# A nanobody against an ACB domain-containing protein

A tyrosine stood out from a helix in the middle of the site, with leucines and a phenylalanine nearby and charged residues farther out. This surface, on an ACB domain-containing protein, was the target for a nanobody. All structures and binding effects described here were computed, not measured.

Target sequence: MSLEQRFEDAAERVKTLTKRPTDLELLELYALFKQATVGDVNTGRPGMFDLKGKAKWDMWNNKKGTSKEEAMEAYIKLVDKLLEMYKDEEEEEE

Starting nanobody: QVQLQESGGGLEQPGGSLRLSCATSGVSSNFLEIGWYRQAPGKQRELVATFMIGDIKFYADFVEGRFTISRDNAKNTVYLQMNGLRPEDTAVYYCHAELWKRSESSSADYWGQGTQVTVSS

The predicted pose of the binder on its target:
Amino acid sequence: MSLEQRFEDAAERVKTLTKRPTDLELLELYALFKQATVGDVNTGRPGMFDLKGKAKWDMWNNKKGTSKEEAMEAYIKLVDKLLEMYKDEEEEEE
Amino acid sequence: QVQLQESGGGLEQPGGSLRLSCATSGVSSNFLEIGWYRQAPGKQRELVATFMIGDIKFYADFVEGRFTISRDNAKNTVYLQMNGLRPEDTAVYYCHAELWKRSESSSADYWGQGTQVTVSS
Repeated sequence: MSLEQRFEDAAERVKTLTKRPTDLELLELYALFKQATVGDVNTGRPGMFDLKGKAKWDMWNNKKGTSKEEAMEAYIKLVDKLLEMYKDEEEEEE
Repeated sequence: QVQLQESGGGLEQPGGSLRLSCATSGVSSNFLEIGWYRQAPGKQRELVATFMIGDIKFYADFVEGRFTISRDNAKNTVYLQMNGLRPEDTAVYYCHAELWKRSESSSADYWGQGTQVTVSS
């Protein structure tokens, strides 16, 4: 599969998470997705936001300088990590 | 064409409940976010609750478990159930969708016209 196909596949697979990621994990997924699809933050700072809205923009801004291809790889790795991590929590213990 | 139409706003007493609805059209399942923002008089627009990554719910801290976002894909409708309303929840509530536009190297934001929620003190 091409990198773009693997990225799109990861975006569908992450929807199958059986447990809710932490807010930080969600913000990281959002930021990598934006960096992968849009690139560096290219909007002026959104109007003054509450803490959550600012956290979203700040997390994306922190990815500045990461190529779209690098962001796609990082997104795929994060999705794979989250799917395995929550699967292990449910299936561990023998 | 993307269209977002809110309804369900109104006047409530503190501690009361309201359910907001957002009828969507032209919104596929390929959104980055779909949910609710609000803007109180003299304040900036702020996130209330949104779906991220398809079905994952993301809430502002001030919600404190009082509001629940949900959606019915068969009806193309997103809901905000608001319980324990407080006077500080008074605002115009906007339905919002952020859609991925790969070919333009951007996302696009779409907003409804808003529905007024007023909680009397």

Residues are numbered sequentially along each chain, without an antibody numbering scheme. Every change was made in the nanobody, and each variant was built on, and compared with, the best design so far.

## Y59Q

Y59, in CDR2, only grazed target K52. Replacing it with glutamine was predicted to be beneficial, and the change was carried forward. Q59 made the same marginal contact, so the interface offered no explanation for the gain.

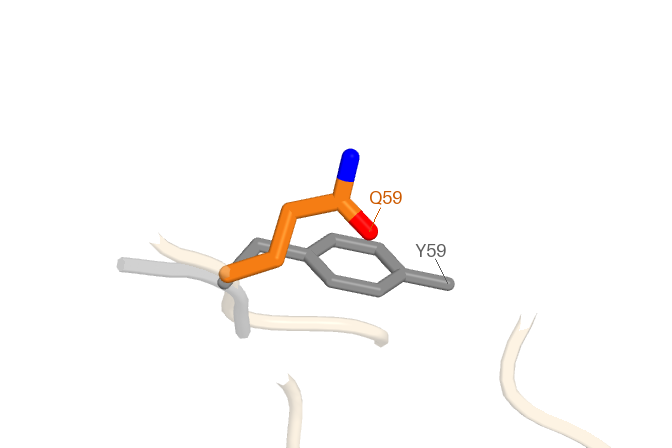
Y59Q, with the old side chain gray and the new one orange; target residues, blue in these close-ups, are too distant to appear here. Here and below, any dashes link polar atoms that lie close in one sampled model; a bond that most other predictions lack is treated as absent in the text.

## L32S, W100I and S107R

L32 in CDR1 lay against target Y30, F33 and K34. In CDR3, W100 touched target F33 and T37, and S107 hydrogen-bonded to target K34. Together the three changes were predicted to be neutral, and none was kept.

S32 retained only F33, I100 shifted to target E8 and A11, and R107 found no stable partner. Nanobody E98 lost its hydrogen bond to target Y30, while K101 and R102 gained contacts with target E8 and the T37 backbone, respectively. Losses and gains may have cancelled.

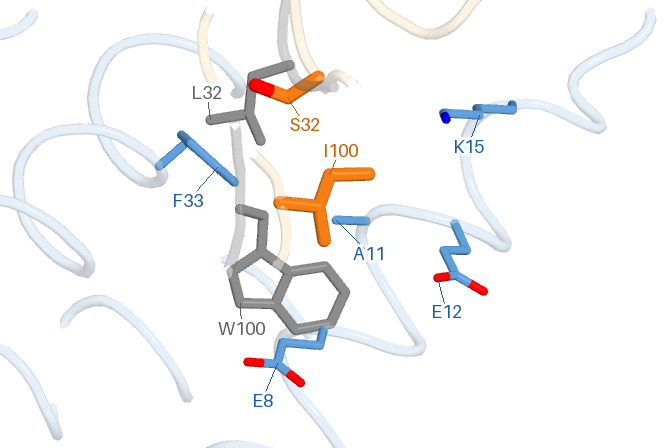
W100I and L32S near target E8, A11, E12, K15 and F33, with the old nanobody laid onto the new pose.

## G54L, W100Y and D109N

Neither G54 in CDR2 nor D109 in CDR3 had a lasting target contact, whereas W100 met target F33 and T37. This variant ranked far lower.

L54 reached target V14, Y100 kept only T37, N109 remained unengaged, and nanobody L32 lost target Y30. Replacing a glycine can strain a turn, but no single change could be blamed.

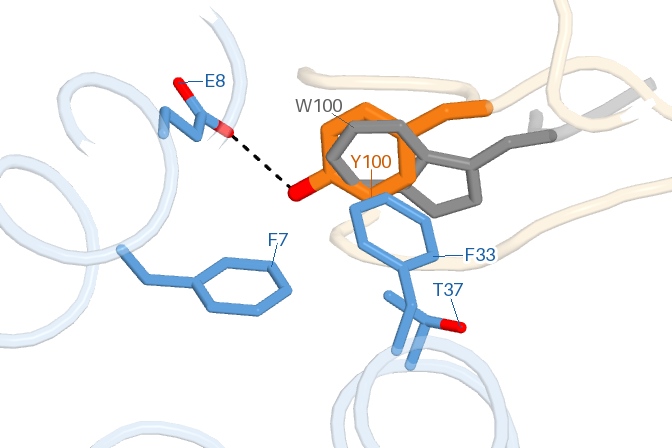
W100Y beside target F7, E8, F33 and T37.

## M52L, F58I and S105L

In CDR2, M52 rested on target Y30, and F58 spanned target D23, L27 and K52. S105 in CDR3 brushed target T37, V38 and K68. The combination was predicted to be strongly deleterious.

The variant could not be placed on the target reliably, leaving no contacts to interpret. All three new side chains were hydrophobic, which suggested that hydrophobicity alone was insufficient.

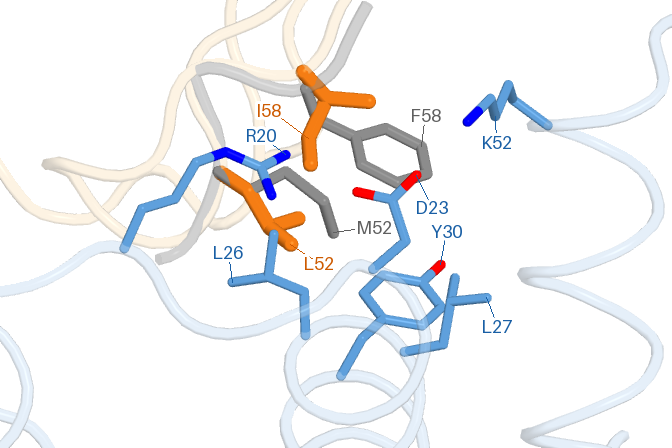
F58I and M52L near target D23, L27, Y30 and K52, with the variant laid onto the earlier design's pose.

## F58M

Here F58, with its ring against target D23, L27 and K52, was changed alone. With methionine the design ranked lower. M58 held L27 and K52 but lost D23. A flexible chain probably covered less of this patch than a flat ring, which can lie against both a leucine and the hydrocarbon stem of a lysine.

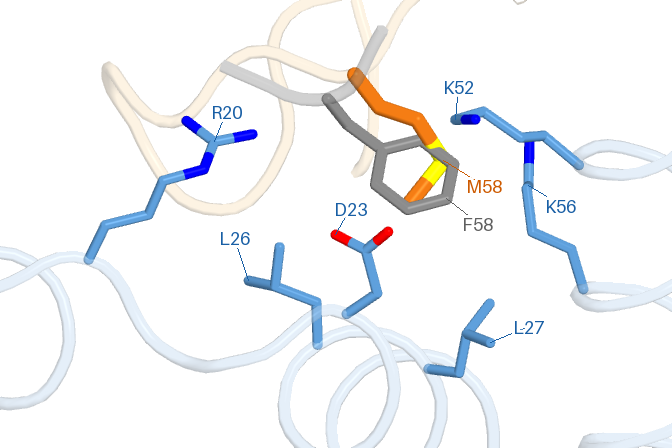
F58M among target R20, D23, L26, L27, K52 and K56.

## M52D

M52 supplied nonpolar contact with the ring of target Y30. Aspartate in its place was predicted to be highly deleterious.

D52 formed a salt bridge with target K52. Nanobody T50 also hydrogen-bonded to that lysine and I53 picked up target Y30, but F58 lost target D23. The new polar bonds probably failed to repay the cost of stripping water from a charge in a largely hydrophobic setting.

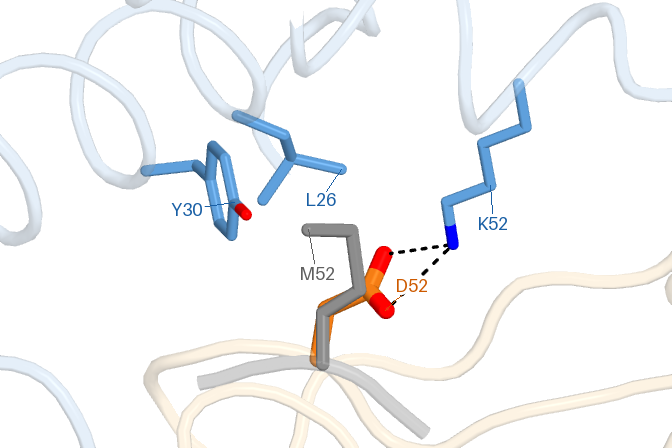
M52D beside target L26, Y30 and K52.

## F58I

This variant placed isoleucine alone at position 58, where the ring had touched target D23, L27 and K52. It ranked far lower. I58 lost all three partners and met only target L26. Shorter than methionine and branched near the backbone, isoleucine seemed even less able to match the ring's reach.

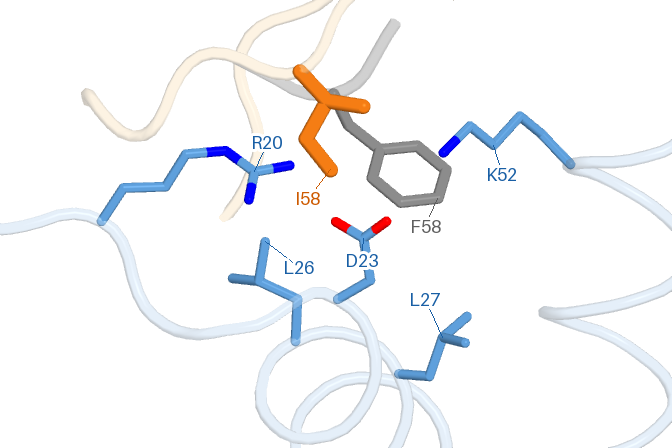
F58I among target R20, D23, L26, L27 and K52.

## K57Y

K57 in CDR2 made a backbone hydrogen bond to target R20. The change to tyrosine was predicted to be deleterious. The bond survived, so the contacts did not account for the decline.

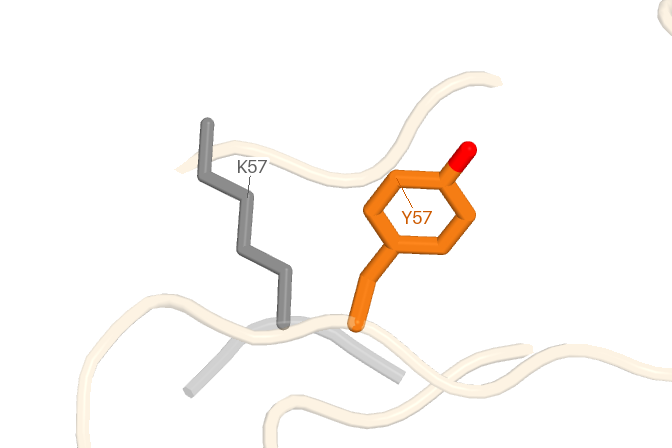
K57Y, with no target residue near enough to be drawn.

## E33W

E33 in CDR1 formed a salt bridge with target K56. Tryptophan there ranked far lower, and no trustworthy binding pose emerged. Loss of the charge pair, crowding by the large indole, or both could have been responsible.

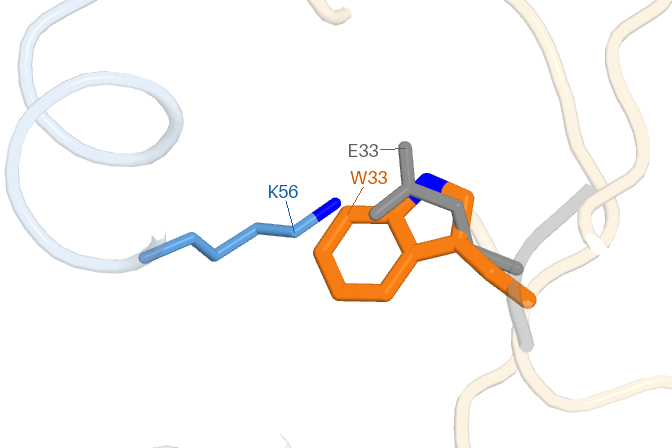
E33W beside target K56.

## I56M

I56 in CDR2 nestled against target R20, P21 and L26, where a loop meets a helix. Methionine was predicted to be neutral and was not adopted. M56 exchanged R20 for target L17, while nanobody L32 lost target Y30. This patch appeared to accept more than one hydrophobic shape.

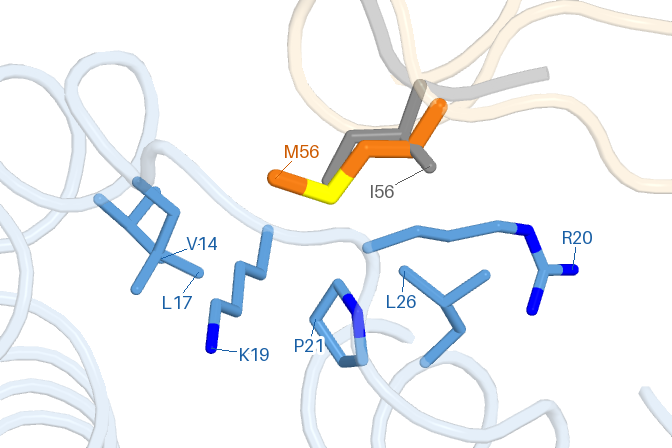
I56M among target V14, L17, K19, R20, P21 and L26.

## I53M, K57P and F58I

Within CDR2, I53 touched target V14 and L29, K57 bonded through its backbone to target R20, and F58 covered target D23, L27 and K52. Changing all three was predicted to be strongly deleterious.

M53 moved to target Y30, F33 and Y75, P57 preserved the backbone bond, and I58 touched target L26 and K52. Nanobody L32 lost target Y30. F58I alone had caused a large drop and might have sufficed here.

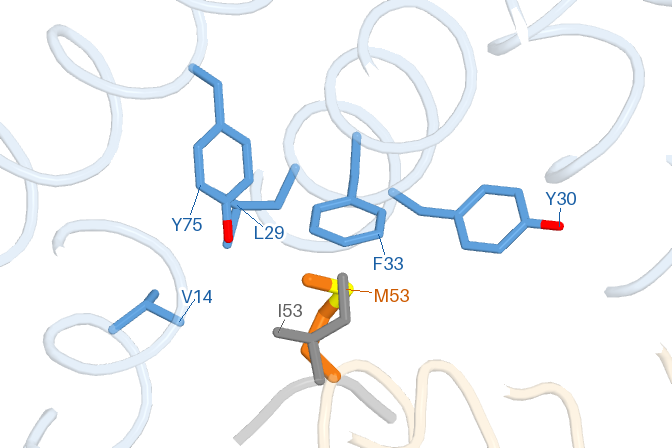
I53M among target V14, L29, Y30, F33 and Y75.

## S107V

S107 in CDR3 made a hydrogen bond to target K34. The valine variant ranked higher and became the best design so far.

V107 packed against target F33, K34 and V38. Nanobody M52 and F58 both gained target L26, and W100 gained target A11. An exposed hydrogen bond competes with water, so trading it for a small hydrophobic group beside F33 and V38 was probably profitable.

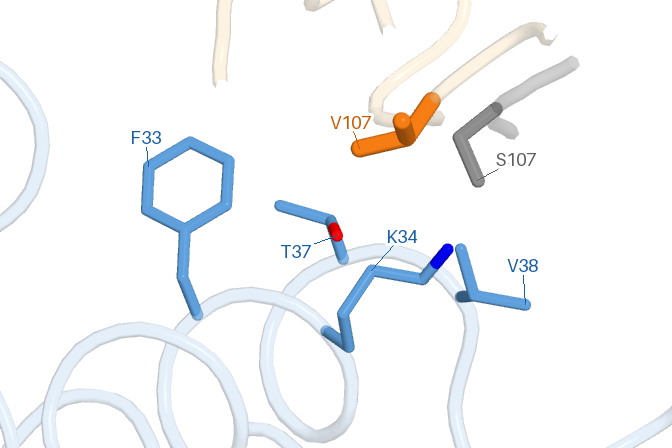
S107V beside target F33, K34, T37 and V38.

## F58L, Q59V and W100S

F58 now contacted target D23, L26, L27, K52 and K56, while Q59 skimmed target K52. W100 covered target F7, E8, A11 and F33. The three changes together ranked far lower.

L58 kept only the two lysines, S100 kept only F33, and V59 stayed peripheral. Nanobody R102 switched its salt bridge from target E12 to E8. Removing two aromatic side chains probably cost too much packing, although their shares could not be separated.

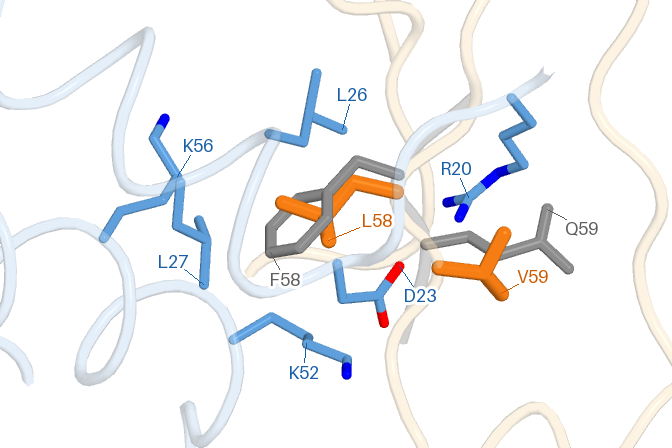
F58L and Q59V near target R20, D23, L26, L27, K52 and K56.

## I56F, W100Y and S105K

I56 lay on target R20, P21 and L26, and W100 on target F7, E8, A11 and F33. S105 had only glancing contact with target T37 and K68. This set was predicted to be beneficial, and all three changes were carried forward.

F56 added target L17 to the isoleucine's partners. Y100 hydrogen-bonded to target E8 and packed against E8, F33 and T37, while K105 formed salt bridges with target E4 and E8. Nanobody R102 and V107 gained packing with target E8 and T37, respectively, though M52 and F58 lost target L26 and V107 lost target K34.

Fuller coverage of the loop and better pairing with the acidic helix were both plausible causes. None of the changes was tested alone, and W100Y had also appeared in a variant that ranked far lower.

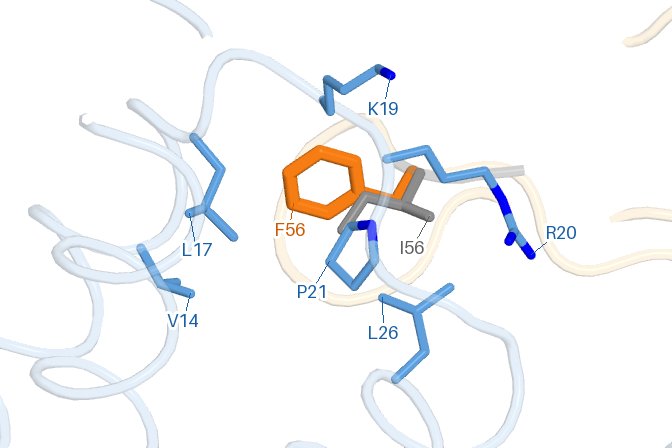
I56F among target V14, L17, K19, R20, P21 and L26.

## I53M, F58E and S106T

I53 sat against target V14, L26 and L29, and F58 against target D23, L27, K52 and K56. S106 in CDR3 grazed target T37 and V38. The predicted effect was strongly deleterious.

M53 traded V14 for target Y30 and F33, and T106 remained marginal. E58 made a salt bridge with target K52 but lost the ring's packing, and framework Y37 lost its hydrogen bond to target K56. As at position 52, a charge pair may have been a poor substitute for nonpolar contact.

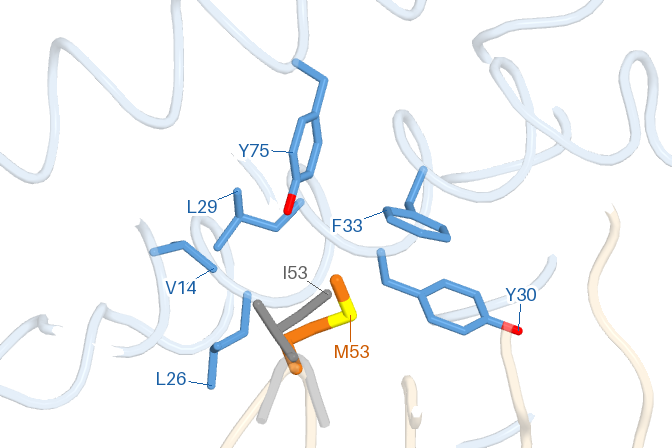
I53M among target V14, L26, L29, Y30, F33 and Y75.

## I53M, K57T and F58I

I53 again started on target V14, L26 and L29, K57 with its backbone bond to target R20, and F58 on target D23, L27, K52 and K56. The variant ranked lower.

M53 touched target L29, Y30, F33 and Y75, T57 kept the backbone bond, and I58 met target L26, L27 and K52. Nanobody M52 gained target L26 and K56, and D61 formed a salt bridge with target K52. These additions may have partly offset the missing ring. I53M was never tested alone, so its own effect remained unknown.

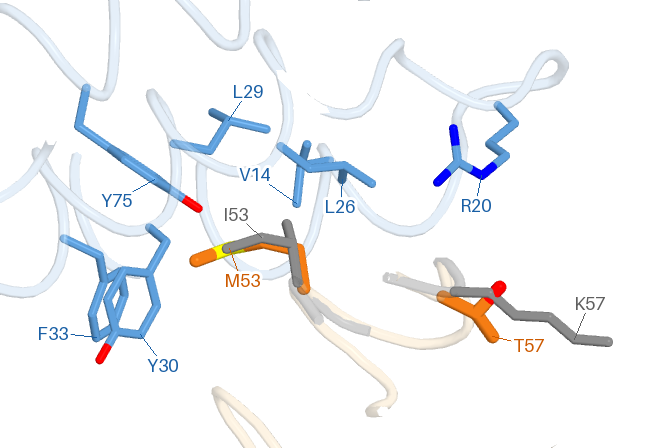
I53M and K57T near target V14, R20, L26, L29, Y30, F33 and Y75.

## F56Y

F56 covered target L17, R20, P21 and L26. Adding a hydroxyl was predicted to be neutral, and phenylalanine was retained. Y56 kept those contacts, touched target K15, and hydrogen-bonded to the backbone of target V14 and K15. The new bonds perhaps only replaced ones made with water.

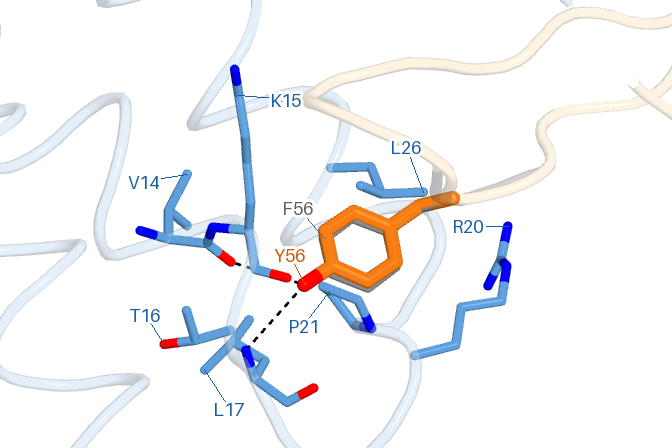
F56Y among target V14, K15, T16, L17, R20, P21 and L26.

## The final design

The best design overall carried I56F, Y59Q, W100Y, S105K and S107V. It ranked far higher than the starting nanobody, and its interface was modelled with confidence.

Final sequence: QVQLQESGGGLEQPGGSLRLSCATSGVSSNFLEIGWYRQAPGKQRELVATFMIGDFKFQADFVEGRFTISRDNAKNTVYLQMNGLRPEDTAVYYCHAELYKRSEKSVADYWGQGTQVTVSS

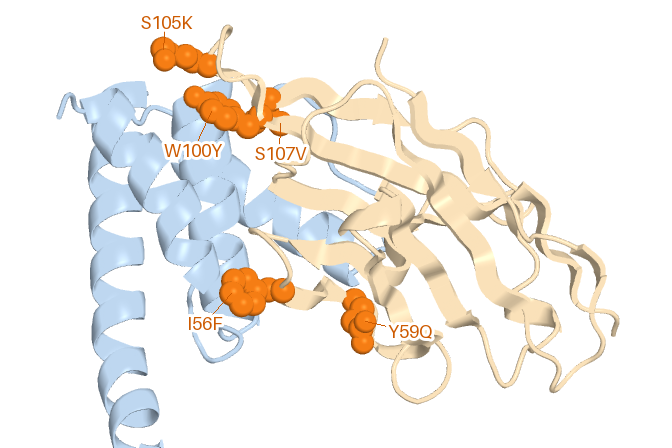
The final complex, with the target pale blue, the nanobody pale orange, and side chains that differ from the start as orange spheres.

## What the target wants from a binder

The predictions favored a hydrophobic center built largely from CDR2. Phenylalanine at nanobody position 58 spanned target D23, L27, K52 and K56, and every variant that replaced it ranked lower. M52 covered target Y30, I53 met target V14, L26 and L29, and L32 of CDR1 lay against target Y30, F33 and K34. Position 56 accepted several bulky, mostly nonpolar side chains near target P21 and L26. In CDR3, valine was preferred to serine at position 107, beside target F33.

Around this center, the favored design matched the target's charges. Nanobody E33, Y37 and E98 engaged target K56, with E98 also bonding to target Y30 and K34. Y100, R102 and K105 addressed the acidic patch of target E4 and E8, though their individual contributions were unresolved. Lysine was preferred to tyrosine at 57, and glutamine to tyrosine at 59, for reasons the contacts did not reveal.

The predictions argued against removing the ring at 58, placing an acid at 52, or exchanging E33 for a bulky aromatic. A new salt bridge or hydrogen bond did not by itself raise a design's rank, least of all when it came at the expense of central packing.